The surface covered by the binder was built largely from loops of an archaeal 5-formyltetrahydrofolate cyclo-ligase, with short stretches of helix and strand around them. It mixed aromatic and aliphatic side chains with charges of both signs. The binder was a three-helix miniprotein of 65 residues.

Target sequence: MNKDGLRKVMIGKRNFLTKQEIFDKSKLVQQNLFSLPEFQQAKNVLSYVSFGTEVRTQDIIEHCLIEGKKVVVLFTDIQKHKLLLFKFESFELLAPSDFGIPEPNPKIAKPAKAKDLDLIIAPGLAFDEHKHRVGYGKGYFDSFLSDLKNKSPVVALAYDFQVVDSVPVEENDVKVDKIVTDKRIIE

Starting binder: SEFEEIKEGFKKLDEYVENGELNSPEATKLHIKTLLMYEKYVKENGKFDDDIAVFRFYFYKRMLI

Every structure and every change in binding described here was predicted, not measured.

In the starting model, the binder's third helix laid Y58 against the target's F51, I101 and P102, and paired K61 and R62 with the target's E103 and E54, respectively. At the binder's C terminus, L64 and I65 lay against target residues including L83, Y140 and F141. The second helix covered the target's I78, and the loop before it reached the target's D4 and K138. Each step was compared with the baseline, the best design up to that point.

Given K61A, the variant was expected to fall far short of the baseline in binding the target. The binder's K61 had formed a salt bridge with the target's E103, hydrogen-bonded to the backbone of T76, and rested against T76, I78 and E103. Alanine has neither the reach nor the charge for this, which probably explains why the variant could not be placed reliably on the target.

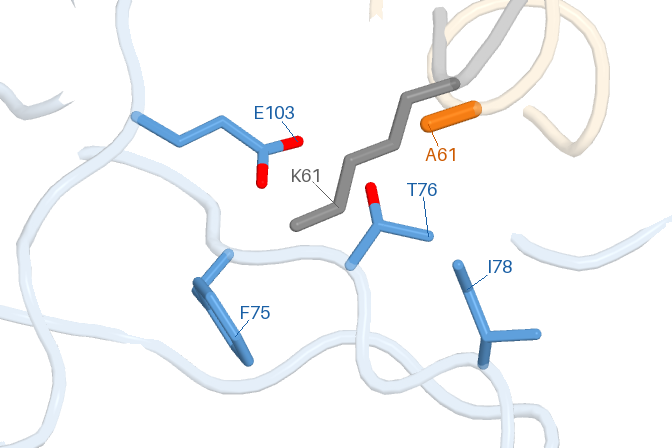
K61A beside the target's F75, T76, I78 and E103, with the old side chain in gray, the new one in orange and target residues in blue. The close-ups each come from a single predicted structure, whose polar contacts are dashed; the text goes by what most predictions agree on, which may be fewer bonds.

In terms of predicted binding, L36N/F55I/R62M was a large setback, and no dependable complex emerged. The binder's L36 had touched the target's I78 and Q79, F55 had met the target's F51, and R62 had bonded to the target's E54 and V49 backbone. Methionine cannot replace those polar interactions, so R62M was a natural suspect, though the three substitutions were not separated.

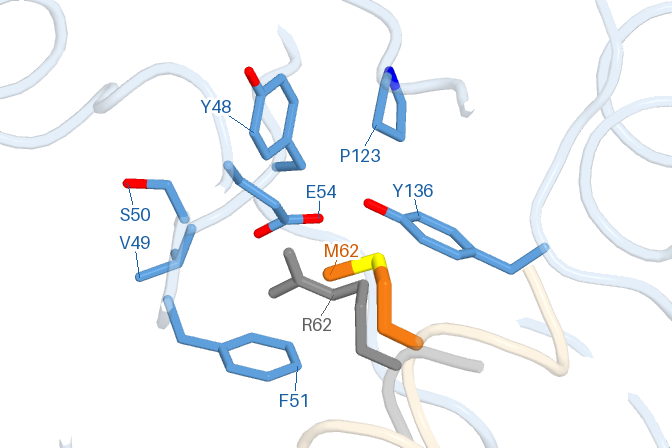
R62M among target residues including V49, F51, E54 and Y136.

Between the baseline and the Y38F/K47S/F55E variant, neither was predicted to be clearly the better binder. Binder positions 38 and 47 had no lasting contact with the target before or after. Position 55 traded its packing against the target's F51 for a glancing contact with F99, suggesting that its ring was dispensable. The starting design stayed in place.

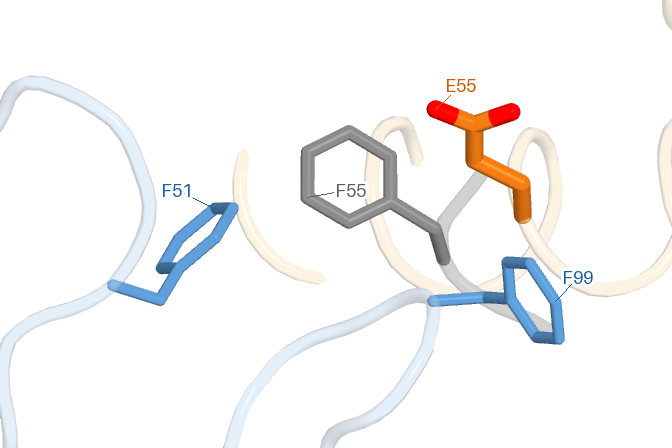
F55E with the target's F51 and F99.

For V54I/K61E/I65V, the predicted outcome was a loss of affinity, with no well-defined binding mode. The binder's V54 had leaned on the target's F99, and I65 on L83 and F141, and both substitutions there were conservative. K61E, however, put an acid where lysine had paired with the target's E103. That reversal was the likeliest cause, in keeping with K61A.

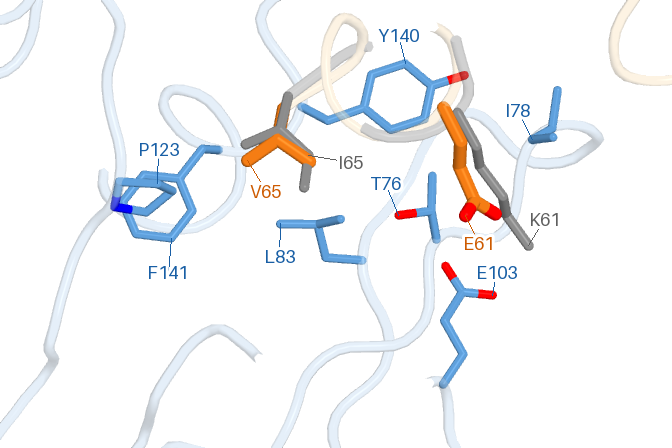
I65V and K61E near the target's T76, L83, E103 and F141.

The next step examined L22D/V42Y, and modelled binding was essentially unaffected. On the binder, Y42 reached the target's D98, F99 and G100, while Y38 and E39 also engaged F99. D22 kept the backbone hydrogen bond to the target's K138 but brought a negative charge close to the target's D4. The binder's H31 also lost its hydrogen bond to K138, and K61 and R62 lost some packing. Gains and losses may have cancelled, and the pair was not kept.

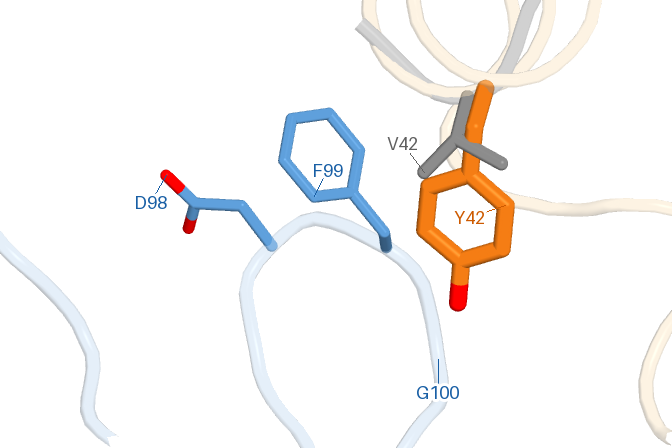
V42Y alongside the target's D98, F99 and G100.

With L36V, the variant was expected to roughly equal the baseline in binding. The shorter side chain still touched the target's Q79 but no longer reached I78, and the binder's R62 came off the target's Y136. Neighbouring binder residues also covered I78, which may have made the trimming tolerable. Leucine was retained.

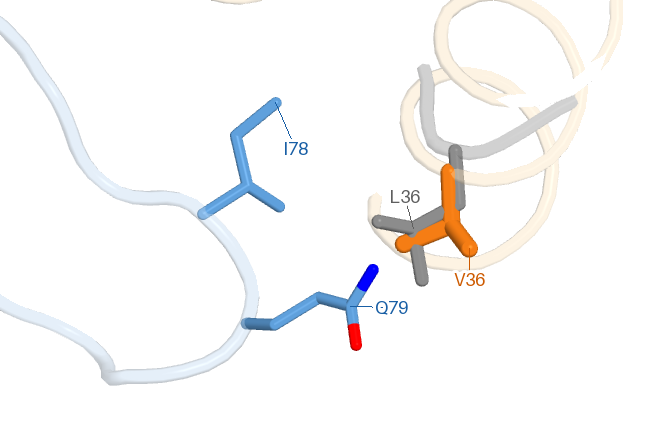
L36V next to the target's I78 and Q79.

As far as computed binding went, F55E alone was an improvement, and it became the baseline. Glutamate still lay against the target's F51, presumably through its methylene groups. Elsewhere, the binder's Y38 and E39 settled against the target's F99, with Y38 hydrogen-bonding to its backbone, while K61 lost packing against the target's E103 but kept the salt bridge. The benefit may thus have come from a small change in how the binder sat. F55E had brought no gain in the company of Y38F and K47S, perhaps because phenylalanine at 38 lacked the hydroxyl for that hydrogen bond.

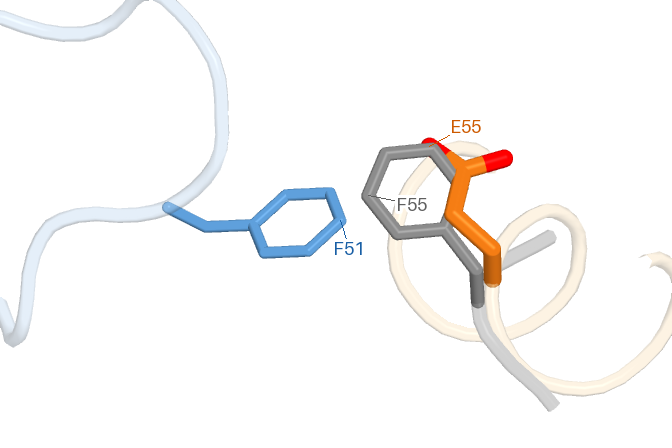
F55E and the target's F51.

When T28E/V54L was set against this baseline, the better predicted binder was the baseline. Both new side chains kept their target partners, K138 for position 28 and G100 for position 54. In the binder's loop, however, L22 and N23 lost their hydrogen bonds to K138, and N23 left the target's G137. An acid beside a lysine looks attractive, but it may have drawn K138 away from the loop.

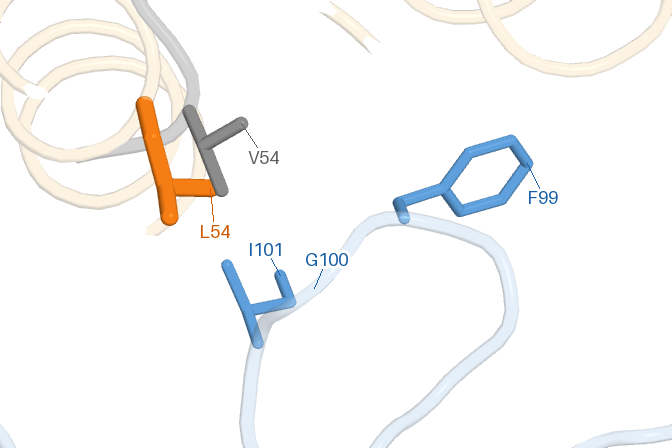
V54L by the target's F99, G100 and I101.

For E39Q/K61R, the prediction was lower affinity. Arginine preserved the salt bridge to the target's E103 and the hydrogen bond to T76, but lay against I101 instead of I78. The binder's Q39 also left I78, while L36 and Y38 lost the target's Q79 and F99, respectively. Keeping the positive charge was evidently not enough in this pair, although either substitution could have been responsible.

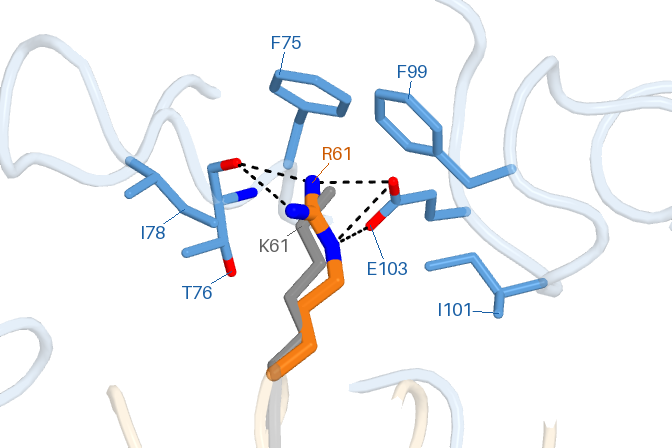
K61R surrounded by the target's T76, I78, I101 and E103.

L22F/Y38F was examined next, and it diminished modelled binding. The binder's F22 kept the backbone hydrogen bond to the target's K138 and added packing there, and new contacts elsewhere included a salt bridge from the binder's E18 to the target's K8. Position 38, without its hydroxyl, lost its hold on the target's F99, and the binder's K43, V54 and F57 came away from the same loop. That retreat plausibly outweighed the gains.

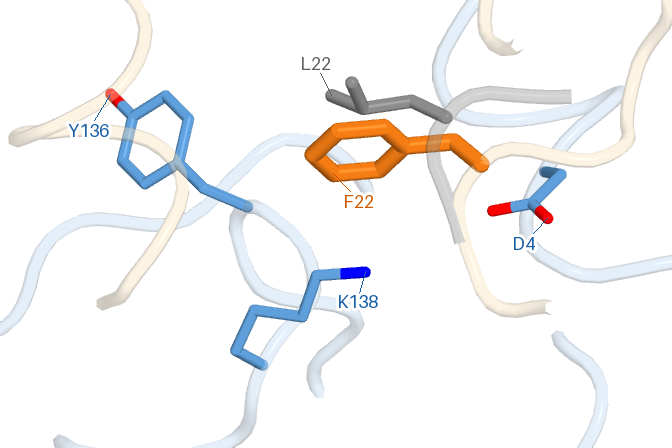
L22F with the target's D4, Y136 and K138.

Given F59K, the design was expected to bind about as well as the baseline. Phenylalanine had only grazed the target's F51, whereas lysine rested against it. The binder's N23 gained a hydrogen bond to the target's Y136 backbone and K61 regained packing on E103, but N23 lost packing on the target's D4 and Y38 let go of F99. It looked like an even trade, and the baseline stood.

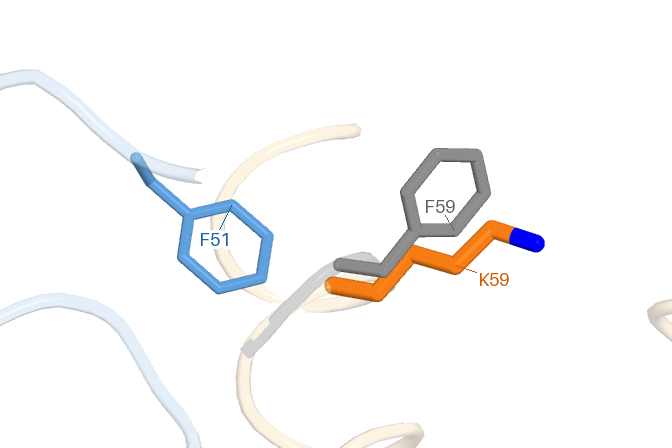
F59K beside the target's F51.

In terms of predicted binding, Y60F/I65L was an advance, and both substitutions were carried forward. Position 60 made no persistent target contact with either ring. The terminal leucine kept the contact with the target's L83 and the main-chain hydrogen bond to F141, while its side chain packed against Y136 in place of F141. Leucine's different branching may suit this hydrophobic site, but an indirect effect of Y60F could not be excluded.

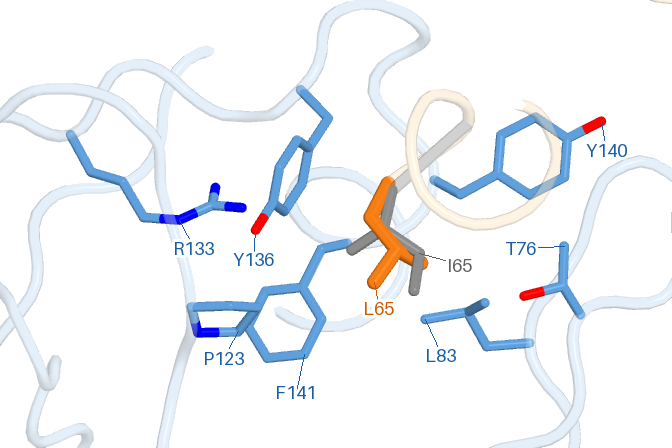
I65L among the target's L83, R133, Y136, Y140 and F141.

Of the baseline and the F3K/K11N/F59K variant, the stronger computed binder was the variant, which took over as baseline. Binder positions 3 and 11 had no stable target contact, and K59 merely brushed the target's F51. The binder's N23 gained a hydrogen bond to the target's Y136 backbone, and D51 and K61 gained packing on the target's F99 and E103, respectively. Meanwhile F99 lost its hydrogen bond from Y38 and its contact with E39. These exchanges did not clearly explain the gain, particularly as F59K alone had been neutral on the previous baseline.

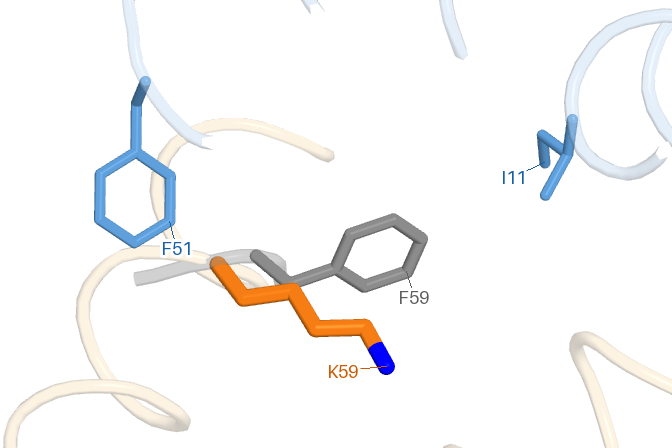
F59K with the target's I11 and F51.

For E18Q/I32R/M63P, the predicted outcome was a large loss of affinity. The binder's Q18 lost a backbone hydrogen bond to the target's K8, and R32 exchanged hydrophobic contact with the target's I78 for a hydrogen bond to the Q79 backbone. P63 still touched the target's Y136, but proline lacks the amide hydrogen a helix needs and may have distorted this closely engaged turn. The binder's Y58 and V17 also left the target's F51 and I11. No one substitution could be singled out.

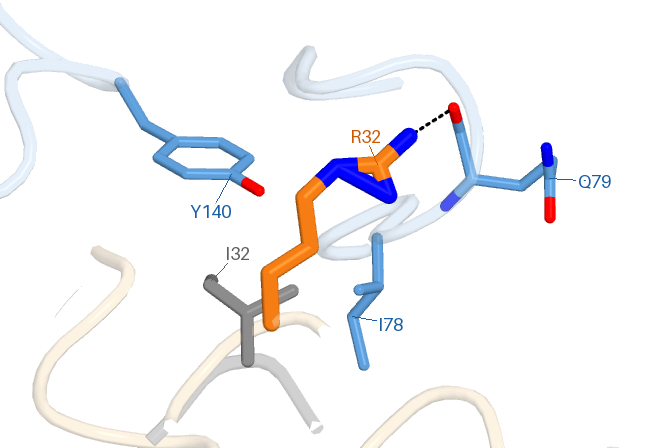
I32R near the target's I78, Q79 and Y140.

When N19Q was examined, modelled binding was little changed. Either amide only skimmed the target's K8, and no other contact shifted, as might be expected at the rim of an interface. Asparagine stayed.

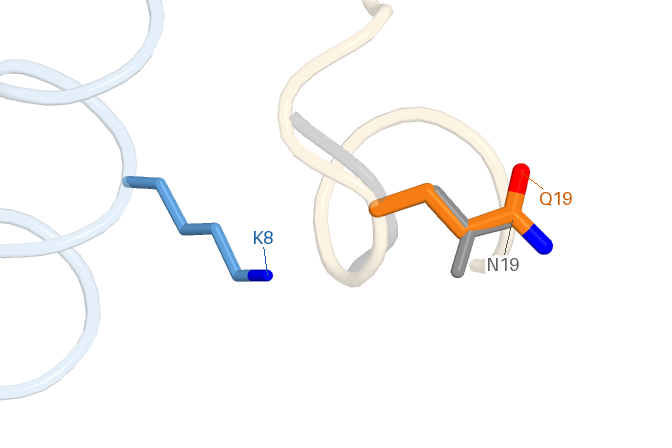
N19Q and the target's K8.

With N23H/T28S, the variant was expected to bind less well than the baseline. The binder's N23 had hydrogen-bonded to the target's D4, K138 and Y136 backbone. Histidine added bonds to R7 and the G137 backbone but lost the one to K138, while S28 replaced packing on K138 with a hydrogen bond. Farther off, the binder's D51 came close to the target's like-charged D98, L64 left the target's I78, and the L65 backbone switched its hydrogen bond from the target's R133 to F141. The richer local network may have come at the expense of fit elsewhere.

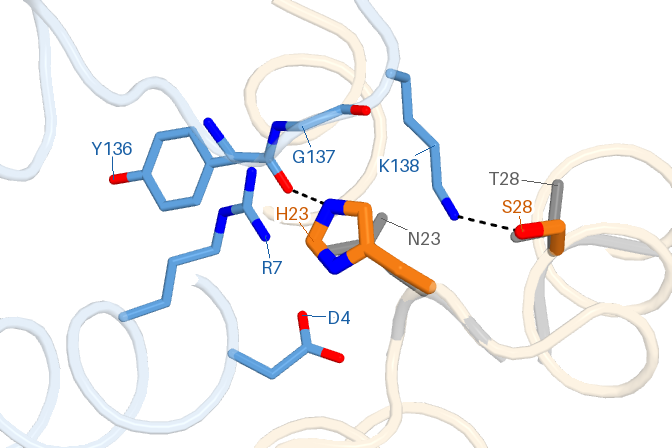
N23H and T28S with the target's D4, R7, Y136, G137 and K138.

In terms of computed binding, V17K/L22Y was a move backward. The binder's V17 had rested on the target's I11, a hydrophobic contact that lysine did not maintain. Y22 kept the backbone bond to the target's K138 and added one to the Y136 backbone, but the binder's L65 lost its bond to the target's R133. The new hydrogen bond apparently did not make up for these losses.

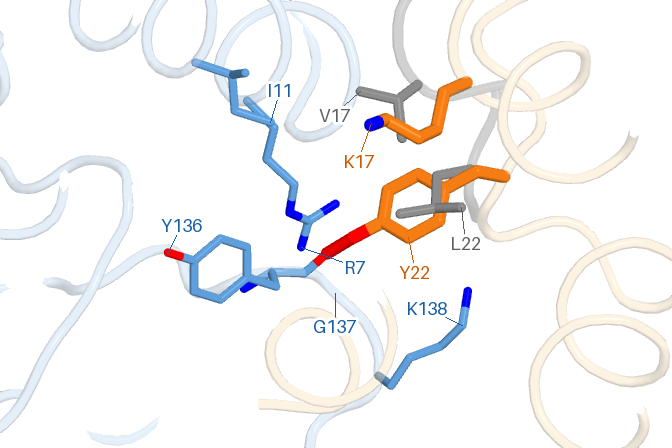
L22Y and V17K near the target's R7, I11, Y136 and K138.

The best design overall therefore carried F3K/K11N/F55E/F59K/Y60F/I65L. It was predicted to bind far better than the starting design, and its interface was modelled with confidence.

Final binder: SEKEEIKEGFNKLDEYVENGELNSPEATKLHIKTLLMYEKYVKENGKFDDDIAVERFYKFKRMLL

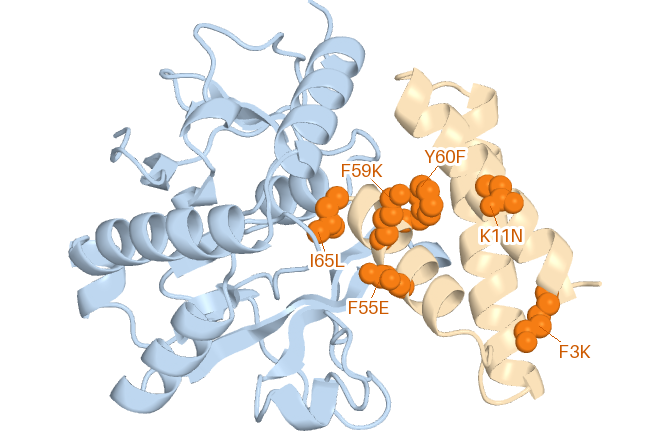
The whole final complex, with the target in pale blue, the binder in pale orange and the side chains that differ from the start as orange spheres.

The predictions favored a binder anchored by its third helix, with lysine at 61 facing the target's E103 and T76 backbone, and arginine at 62 facing E54 and the V49 backbone. Only K61 was shown to matter by a single substitution. Around this pair, the best model had an aromatic residue at 58 against the target's F51, I101 and P102, and hydrophobic residues at 63 to 65 against the target's Y136, Y140, L83 and F141. Glutamate was preferred to phenylalanine at 55, whereas the other retained substitutions helped only as members of groups.

Elsewhere, the favored design kept aliphatic side chains at binder positions 32, 35 and 36 over the target's I78, valine at 17 on the target's I11, and N23 and T28 around the target's K138. Tyrosine at 38 seemed worth keeping, although its hydrogen bond did not persist in the final model. Conservative changes at 19 and 36 were tolerated. The predictions argued against removing the lysine at 61 and, less directly, against losing the charge at 62, putting proline in the third helix, or placing charges at 17, 28 or 32. Extra contacts at one site often brought no predicted benefit when established ones loosened elsewhere.